Mutation rounds on a minibinder against quinol monooxygenase YgiN

The target is quinol monooxygenase YgiN, a bacterial enzyme, and the binder is a minibinder of helices and short loops.

Target sequence: MAQRLTVEFFVKAGMEADFEALALPAAARVRADDPGCLQYHFFHALGDSTKYVLVEAWDTAENLAAHGASPAIAGMRELGPLLAERSILHRYED

Starting binder sequence, the first template: QLPEGFYFTEEEMKFGRFIVAVFLKFLNRFKPKSKKEKKLVKKAKKLLEENKDNYLERYLTDEEFAKVINQLGKLILKDLKKQ

Computed backbone of the complex, before any changes:
Amino acid sequence: MAQRLTVEFFVKAGMEADFEALALPAAARVRADDPGCLQYHFFHALGDSTKYVLVEAWDTAENLAAHGASPAIAGMRELGPLLAERSILHRYED
Amino acid sequence: QLPEGFYFTEEEMKFGRFIVAVFLKFLNRFKPKSKKEKKLVKKAKKLLEENKDNYLERYLTDEEFAKVINQLGKLILKDLKKQ
């Protein structure tokens, strides 16, 4: 069953470029390399330069779980120091 | 290491429990074919059963736990490709 989630990110003012420099290549690697990835894109809020949302879709729960256990996700941890507030994860149940 | 004062939200805790449930479901149906796979299945199953409620913390802070879980992730991907 397809799995869909969002992760909202609240970036420190002035660190938007640093965030994108880490986040965008990491997302590209996930889309290219992680089996079952149907979507893995960052979106930037209009009118609020500090807010991003990562939108994810996975074809199966197993592929989502395997993605969460990959070395690629460890690189996403480097985003933490750039955040003004903790990220917000929400998984949407069908 | 997690920053000072870090905590997981209820949604993150639910996500961690979901991931553990998915991994355990796979481990219960998977038929290991080698000694290496049998050892991995046994070790991963024990670790996940012991950490149903703190998976995210253990994965992010415990290198040995993460190593076993990363190996499990690779096994799942290998098994799914065989379809």

Every structure below was predicted by a model, and every effect rests on that model's rating of the interface, not on a laboratory measurement.

The first round combined F18->H, in the binder's first helix, with N70->G, in its fourth. Under the F18->H + N70->G variant, interaction with the target was predicted to be strongly disfavoured, so the template was kept. In the template, F18 lay against the target's A61 and R91, while N70 only grazed A69 and S70. With both changed, the model no longer settled on a placement it trusted, so no new contacts can be read. A likely factor is the swap of a large nonpolar ring for a smaller, more polar one at 18, though the glycine may have contributed.

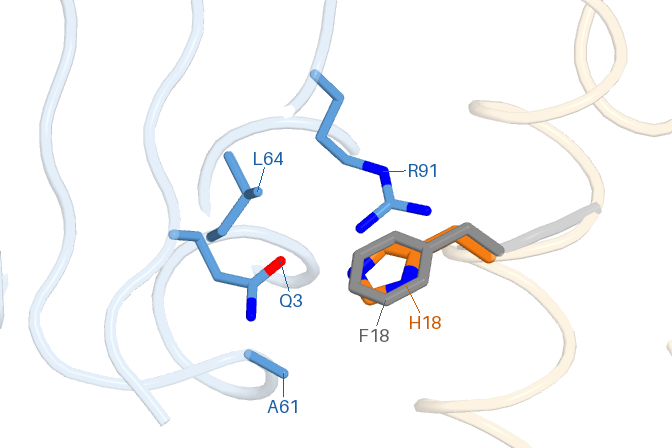
F18->H near target residues Q3, A61, L64 and R91, with the old side chain in gray, the new one in orange and the target in blue. Each close-up shows one of several predicted models, with close polar atoms joined by dashes; the text goes by what most predictions agree on, which may be fewer bonds.

The next round joined F23->K, in helix 1, to Y59->L, in helix 3. Set against the target, F23->K + Y59->L was predicted to have almost no effect, and the template stayed. K23 still rested on the target's A65, as F23 had. Y59 had touched A69 and hydrogen-bonded to its backbone, and L59 held nothing steadily. F6 also lost its contact with R86, while binder R29 gained a salt bridge with target E62. These gains and losses may have roughly cancelled.

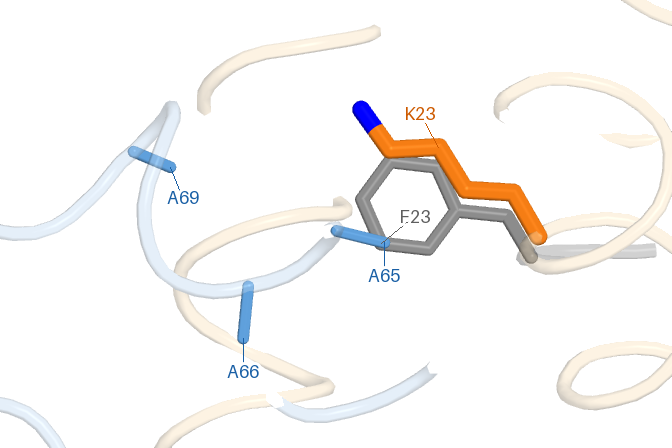
F23->K near target residues A65, A66 and A69.

Two mutations in helix 4 followed, N70->Q and G73->S. Introducing N70->Q + G73->S gave a large predicted improvement in binding, and this design became the template. Residue 70 changed little, since Q70 still only skimmed the target's A69. Residue 73 changed more: the glycine had scarcely met A66, whereas the side chain of S73 lay against A66 and hydrogen-bonded to its backbone. The R29 salt bridge with E62 also formed, and V22 lost its contact with A65. The small polar side chain of serine probably helped, but the two mutations were never separated.

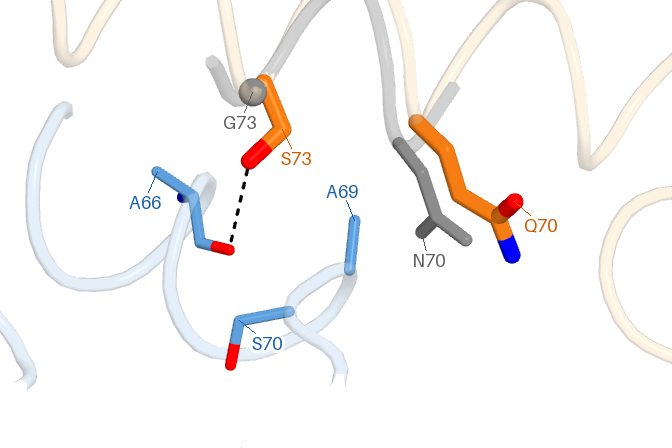
G73->S and N70->Q near target residues A66, A69 and S70.

The following round paired E11->Q with F18->K, both in helix 1. The E11->Q + F18->K variant was expected to weaken the complex with the target severely, and the template was retained. There, E11 touched the target's L89 and H90 and hydrogen-bonded to H90 and to the backbone of R91. F18 touched Q3, A61 and R91. The variant had no dependable placement. One plausible reason is that K18 would put a positive charge near R91, which is also positive, but the loss of charge at 11 could matter too.

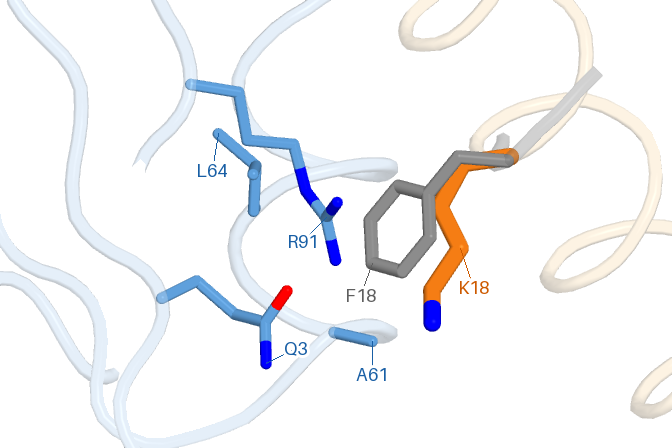
F18->K near target residues Q3, A61, L64 and R91.

The same two positions changed again, this time as E11->W with F18->T. Under the E11->W + F18->T variant, interaction with the target was predicted to be strongly disfavoured, and the template did not change. The binder shifted on the target. W11 now met F9 and S87 in place of H90 and its neighbours, and T18 kept only R91. The contacts of F6, Y7 and E12 with R86 were all lost. Tryptophan cannot replace the charge of E11, and threonine is much smaller than phenylalanine; either could have contributed to the shift.

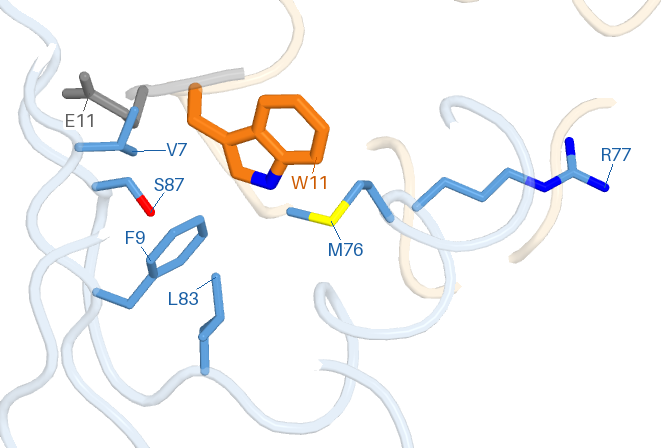
E11->W near target residues V7, F9, M76, R77, L83 and S87, with the old binder laid onto the new pose.

Next came F8->L, in the loop before helix 1, with F18->L. Against the target, F8->L + F18->L was predicted to be highly unfavorable, and the template stood. Residue 8 only brushed R86 before and after. L18 kept R91 but lost Q3 and A61. Elsewhere, F6 lost R86, F15 exchanged R91 for L64, and the R29 salt bridge with E62 disappeared. Leucine is nonpolar but smaller than phenylalanine and has no ring, which may be why it covered less of this patch.

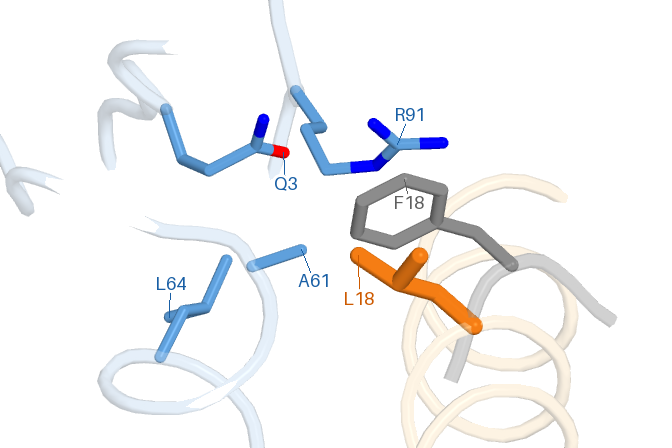
F18->L near target residues Q3, A61, L64 and R91.

Two phenylalanines of helix 1 were then shortened together, F18->V and F23->L. Introducing F18->V + F23->L gave a large predicted decline in binding, and the template was unchanged. Before the change, F18 met Q3, A61 and R91, and F23 met A65. Afterwards the model offered no placement firm enough to interpret. Both mutations removed nonpolar bulk, which probably left the helix with less to hold it, but their shares cannot be told apart.

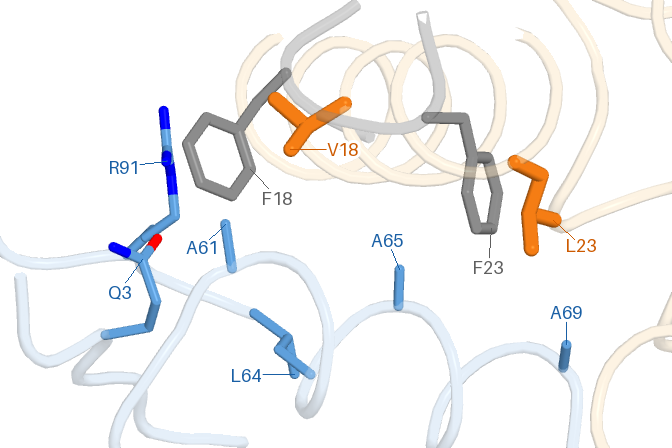
F18->V and F23->L near target residues Q3, A61, L64, A65, A69 and R91.

The next pair was F23->H, in helix 1, and Y59->F, in helix 3. The F23->H + Y59->F variant was expected to weaken the complex with the target greatly, so the template remained. Both new side chains kept their old neighbours, H23 on A65 and F59 on A69. The visible losses were elsewhere: F18 came away from Q3, and R29 no longer bridged to E62. The contacts do not fully explain so large a drop.

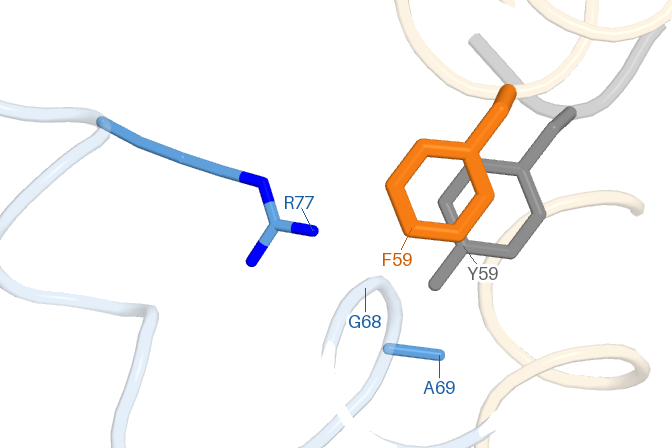
Y59->F near target residues G68, A69 and R77.

Two residues facing the target's R86 came next, Y7->F in the loop and E12->K at the start of helix 1. Under the Y7->F + E12->K variant, interaction with the target was predicted to be disfavoured, and the template was kept. Originally the backbone of Y7 hydrogen-bonded to R86, and E12 formed a salt bridge with it. In the variant the binder shifted, F7 moved onto M76, and K12 turned to S87 and L89. Reversing the charge at 12 put a positive side chain where a negative one had paired with arginine, a likely cause of the loss.

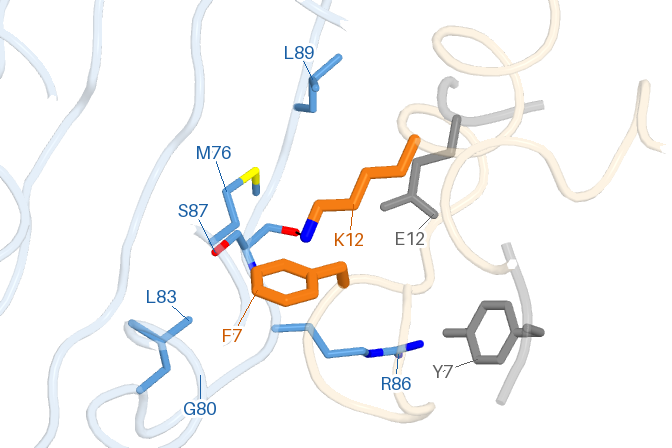
E12->K and Y7->F near target residues M76, G80, L83, R86, S87 and L89.

The following variant carried F6->Q, in the loop, and F18->W. Against the target, F6->Q + F18->W was predicted to be highly unfavorable, and the template stayed in place. Q6 lost the contact that F6 had made with R86. W18 kept Q3, A61 and R91 and even added L64, yet E11 lost its packing against H90 and I19 came away from A65. Tryptophan is larger than phenylalanine, and its bulk may have disturbed these neighbours, though the loss at position 6 could equally be responsible.

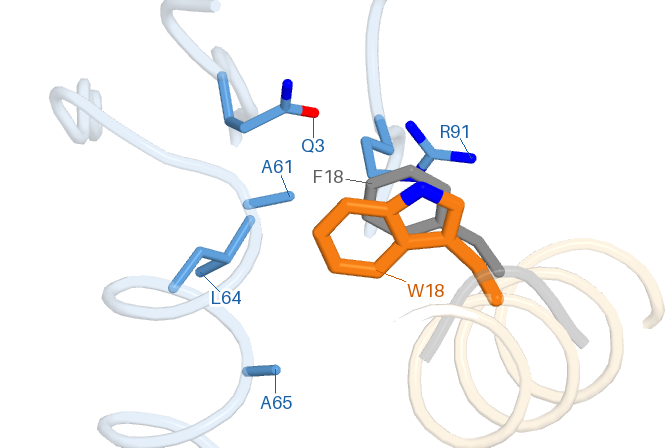
F18->W near target residues Q3, A61, L64, A65 and R91.

Y7->K was then combined with F23->L. Introducing Y7->K + F23->L gave a predicted decline in binding, and the template was retained. The backbone of K7 kept its hydrogen bond to R86, and L23 held A65 and added A69. However, I19 lost A65, and S73 lost its packing on A66. A lysine near R86 places two positive charges close together, which may have cost something, but the contacts alone do not settle the matter.

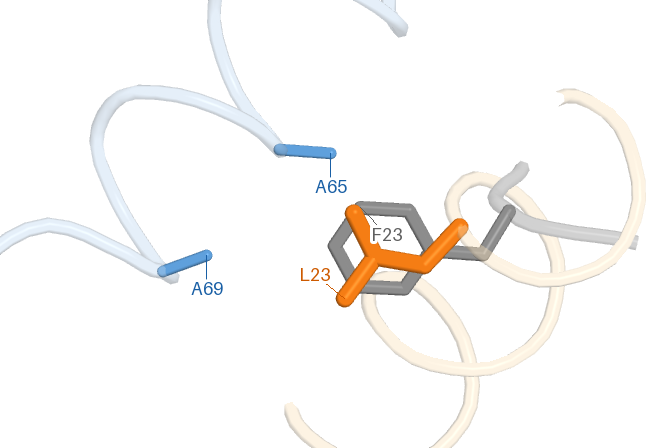
F23->L near target residues A65 and A69.

Two charged residues of helix 1 were replaced next, E11->L and R29->F. The E11->L + R29->F variant was expected to weaken the complex with the target greatly, and the template held. L11 still lay on L89 but lost H90 and the backbone of R91. F29 gave up the salt bridge with E62 and found no steady partner. The binder also shifted, breaking the contacts of F6, Y7 and E12 with R86. Nonpolar side chains cannot make the polar contacts that these two residues had supplied, which probably accounts for part of the decline.

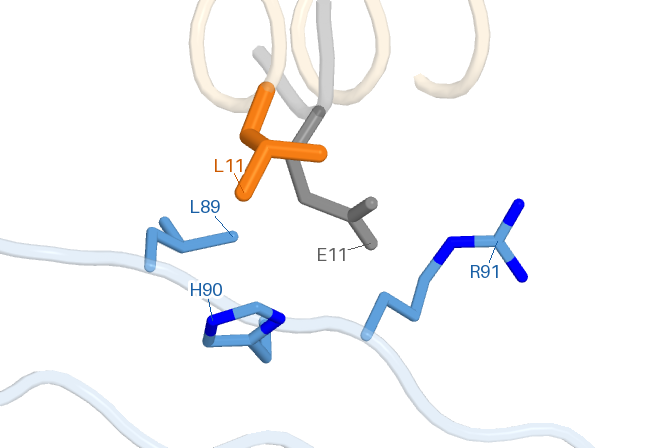
E11->L near target residues L89, H90 and R91.

The next round used Y7->F again, now with I76->E in helix 4. Under the Y7->F + I76->E variant, interaction with the target was predicted to be disfavoured, and the template persisted. F7 only brushed R86, without the backbone hydrogen bond. E76 leaned more firmly on E62 than I76 had, but both are acidic, so that closeness was probably unfavourable. F6 lost R86, E11 lost its packing on H90, and R29 lost its salt bridge with E62.

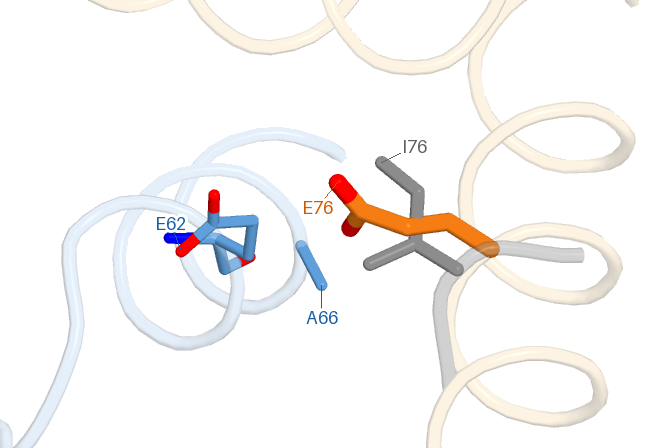
I76->E near target residues E62 and A66.

F18->M was paired with L27->A, also in helix 1. Against the target, F18->M + L27->A was predicted to be highly unfavorable, and the template was not replaced. M18 kept R91 and reached L64 but lost Q3 and A61, and the R29 salt bridge with E62 went as well. Residue 27 had no steady contact before or after, although a smaller side chain there might still affect the binder's own packing. Methionine is nonpolar but lacks a ring, and here it did not reproduce the contacts of F18.

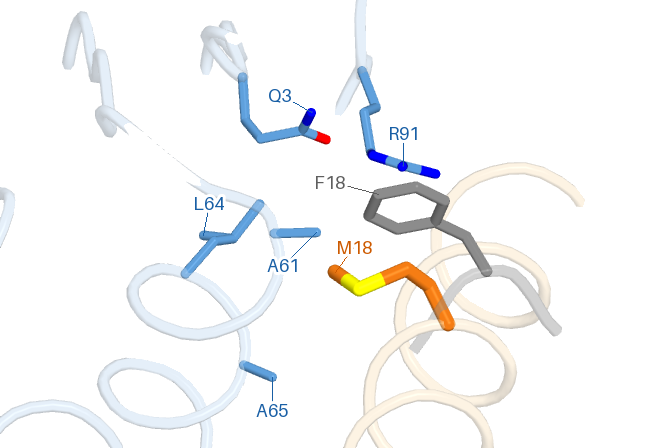
F18->M near target residues Q3, A61, L64, A65 and R91.

An arginine was placed in each of two helices, F18->R in helix 1 and L80->R in helix 4. Introducing F18->R + L80->R gave a large predicted decline in binding, and the template stayed. F18 had its usual contacts with Q3, A61 and R91, and L80 had only skimmed E62 and N63. No trustworthy placement remained for the variant. R18 would bring a positive charge towards R91, a likely source of repulsion; the effect of R80 cannot be judged from this pair.

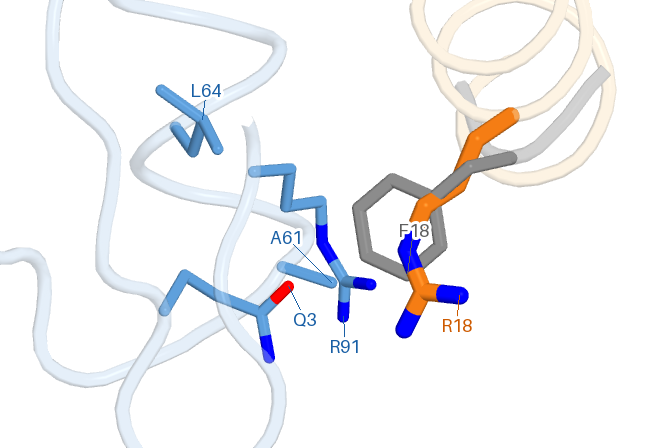
F18->R near target residues Q3, A61, L64 and R91.

Y7->D, in the loop, was then joined to F18->V. The Y7->D + F18->V variant was expected to weaken the complex with the target severely, and the template was kept. It lost its confident placement, so the fate of the Y7 backbone hydrogen bond to R86 and of the F18 contacts is unknown. Valine has far less bulk than phenylalanine, which may again have mattered, but D7 was present too.

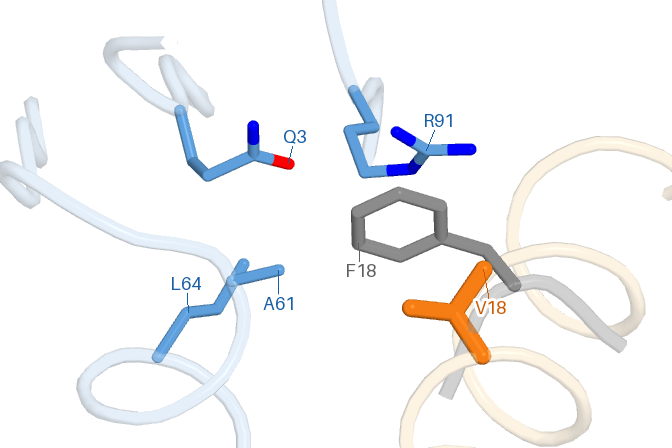
F18->V near target residues Q3, A61, L64 and R91.

Two leucines of helix 4 were changed next, L77->I and L80->K. Under the L77->I + L80->K variant, interaction with the target was predicted to be favoured, and this design became the new template. I77 kept P35 but gave up A66. K80 rested on E62 and N63, which L80 had hardly met, and formed a salt bridge with E62. Elsewhere, K14 gained a salt bridge with E93, F15 reached L5, and V22 returned to A65. Opposite charges at K80 and E62 probably helped, though the share due to L77->I is unknown.

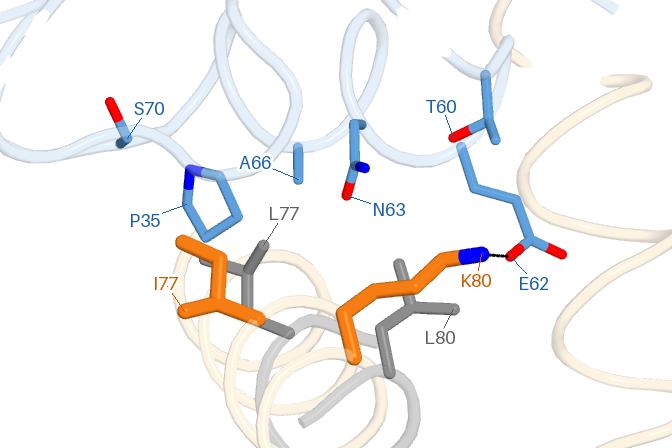
L77->I and L80->K near target residues P35, T60, E62, N63, A66 and S70.

On that template, L60->F in helix 3 was combined with I69->M in helix 4. Against the target, L60->F + I69->M was predicted to be highly unfavorable, and the template was left as it was. F60 pressed on R77, which L60 had only grazed, and M69 touched A69 as lightly as I69 had. Meanwhile F6 lost R86, E11 lost its hydrogen bond to H90, and K14 lost its salt bridge with E93. The larger ring at 60 may have disturbed the fit, but the contacts do not show which mutation was responsible.

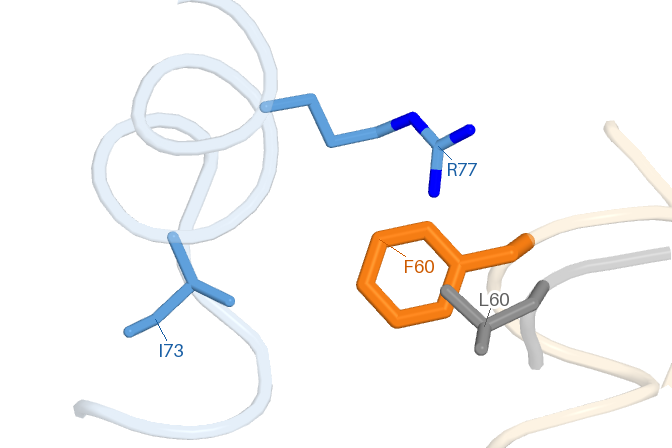
L60->F near target residues I73 and R77.

That was the last round. The best design overall was the template made by L77->I + L80->K, which also carried N70->Q and G73->S. It was predicted to bind far better than the starting binder.

Final binder sequence: QLPEGFYFTEEEMKFGRFIVAVFLKFLNRFKPKSKKEKKLVKKAKKLLEENKDNYLERYLTDEEFAKVIQQLSKLIIKDKKKQ

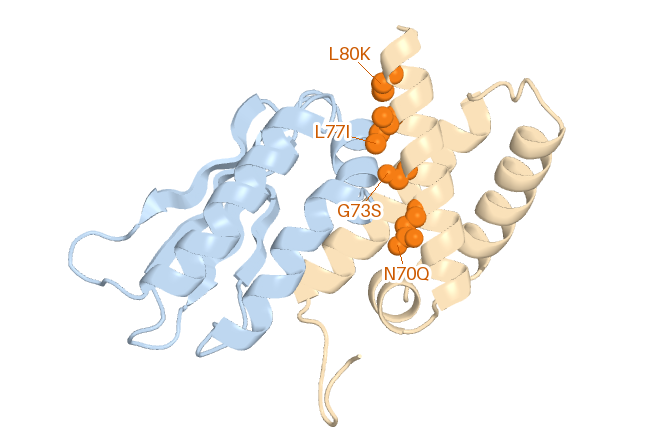
The whole final complex, with the target in pale blue, the binder in pale orange and the side chains that differ from the start as orange spheres.

Taken together, the predictions favor a first helix that presents a phenylalanine at 18 to the target's Q3, A61 and R91. Smaller, polar, positively charged and larger replacements all fared much worse, although each came with a second mutation. Nearby, the predictions favor glutamate at 11, for H90 and the backbone of R91, and an acidic side chain at 12, for R86. Exchanges at both positions lowered the predicted binding, again always in company. The loop is best left with F6 and Y7, since every variant that altered either one declined, even where the backbone hydrogen bond of residue 7 survived.

The target's E62 favors positive side chains, as R29 and K80 suggest, and an added acid at 76 is better avoided. Against A65, A66 and A69, modest side chains seem to suit: S73 came with a large gain, while Q70 made only light contact when it was introduced. Position 23 is less clear, because lysine there was nearly neutral alongside Y59->L, whereas leucine and histidine appeared in weaker variants. Enlarging L60 near R77 is a risk, with the doubt that I69->M came with it. In general, the predictions favor keeping the ring at 18, matching the target's charges with opposite ones, and adding small polar contacts along helix 4.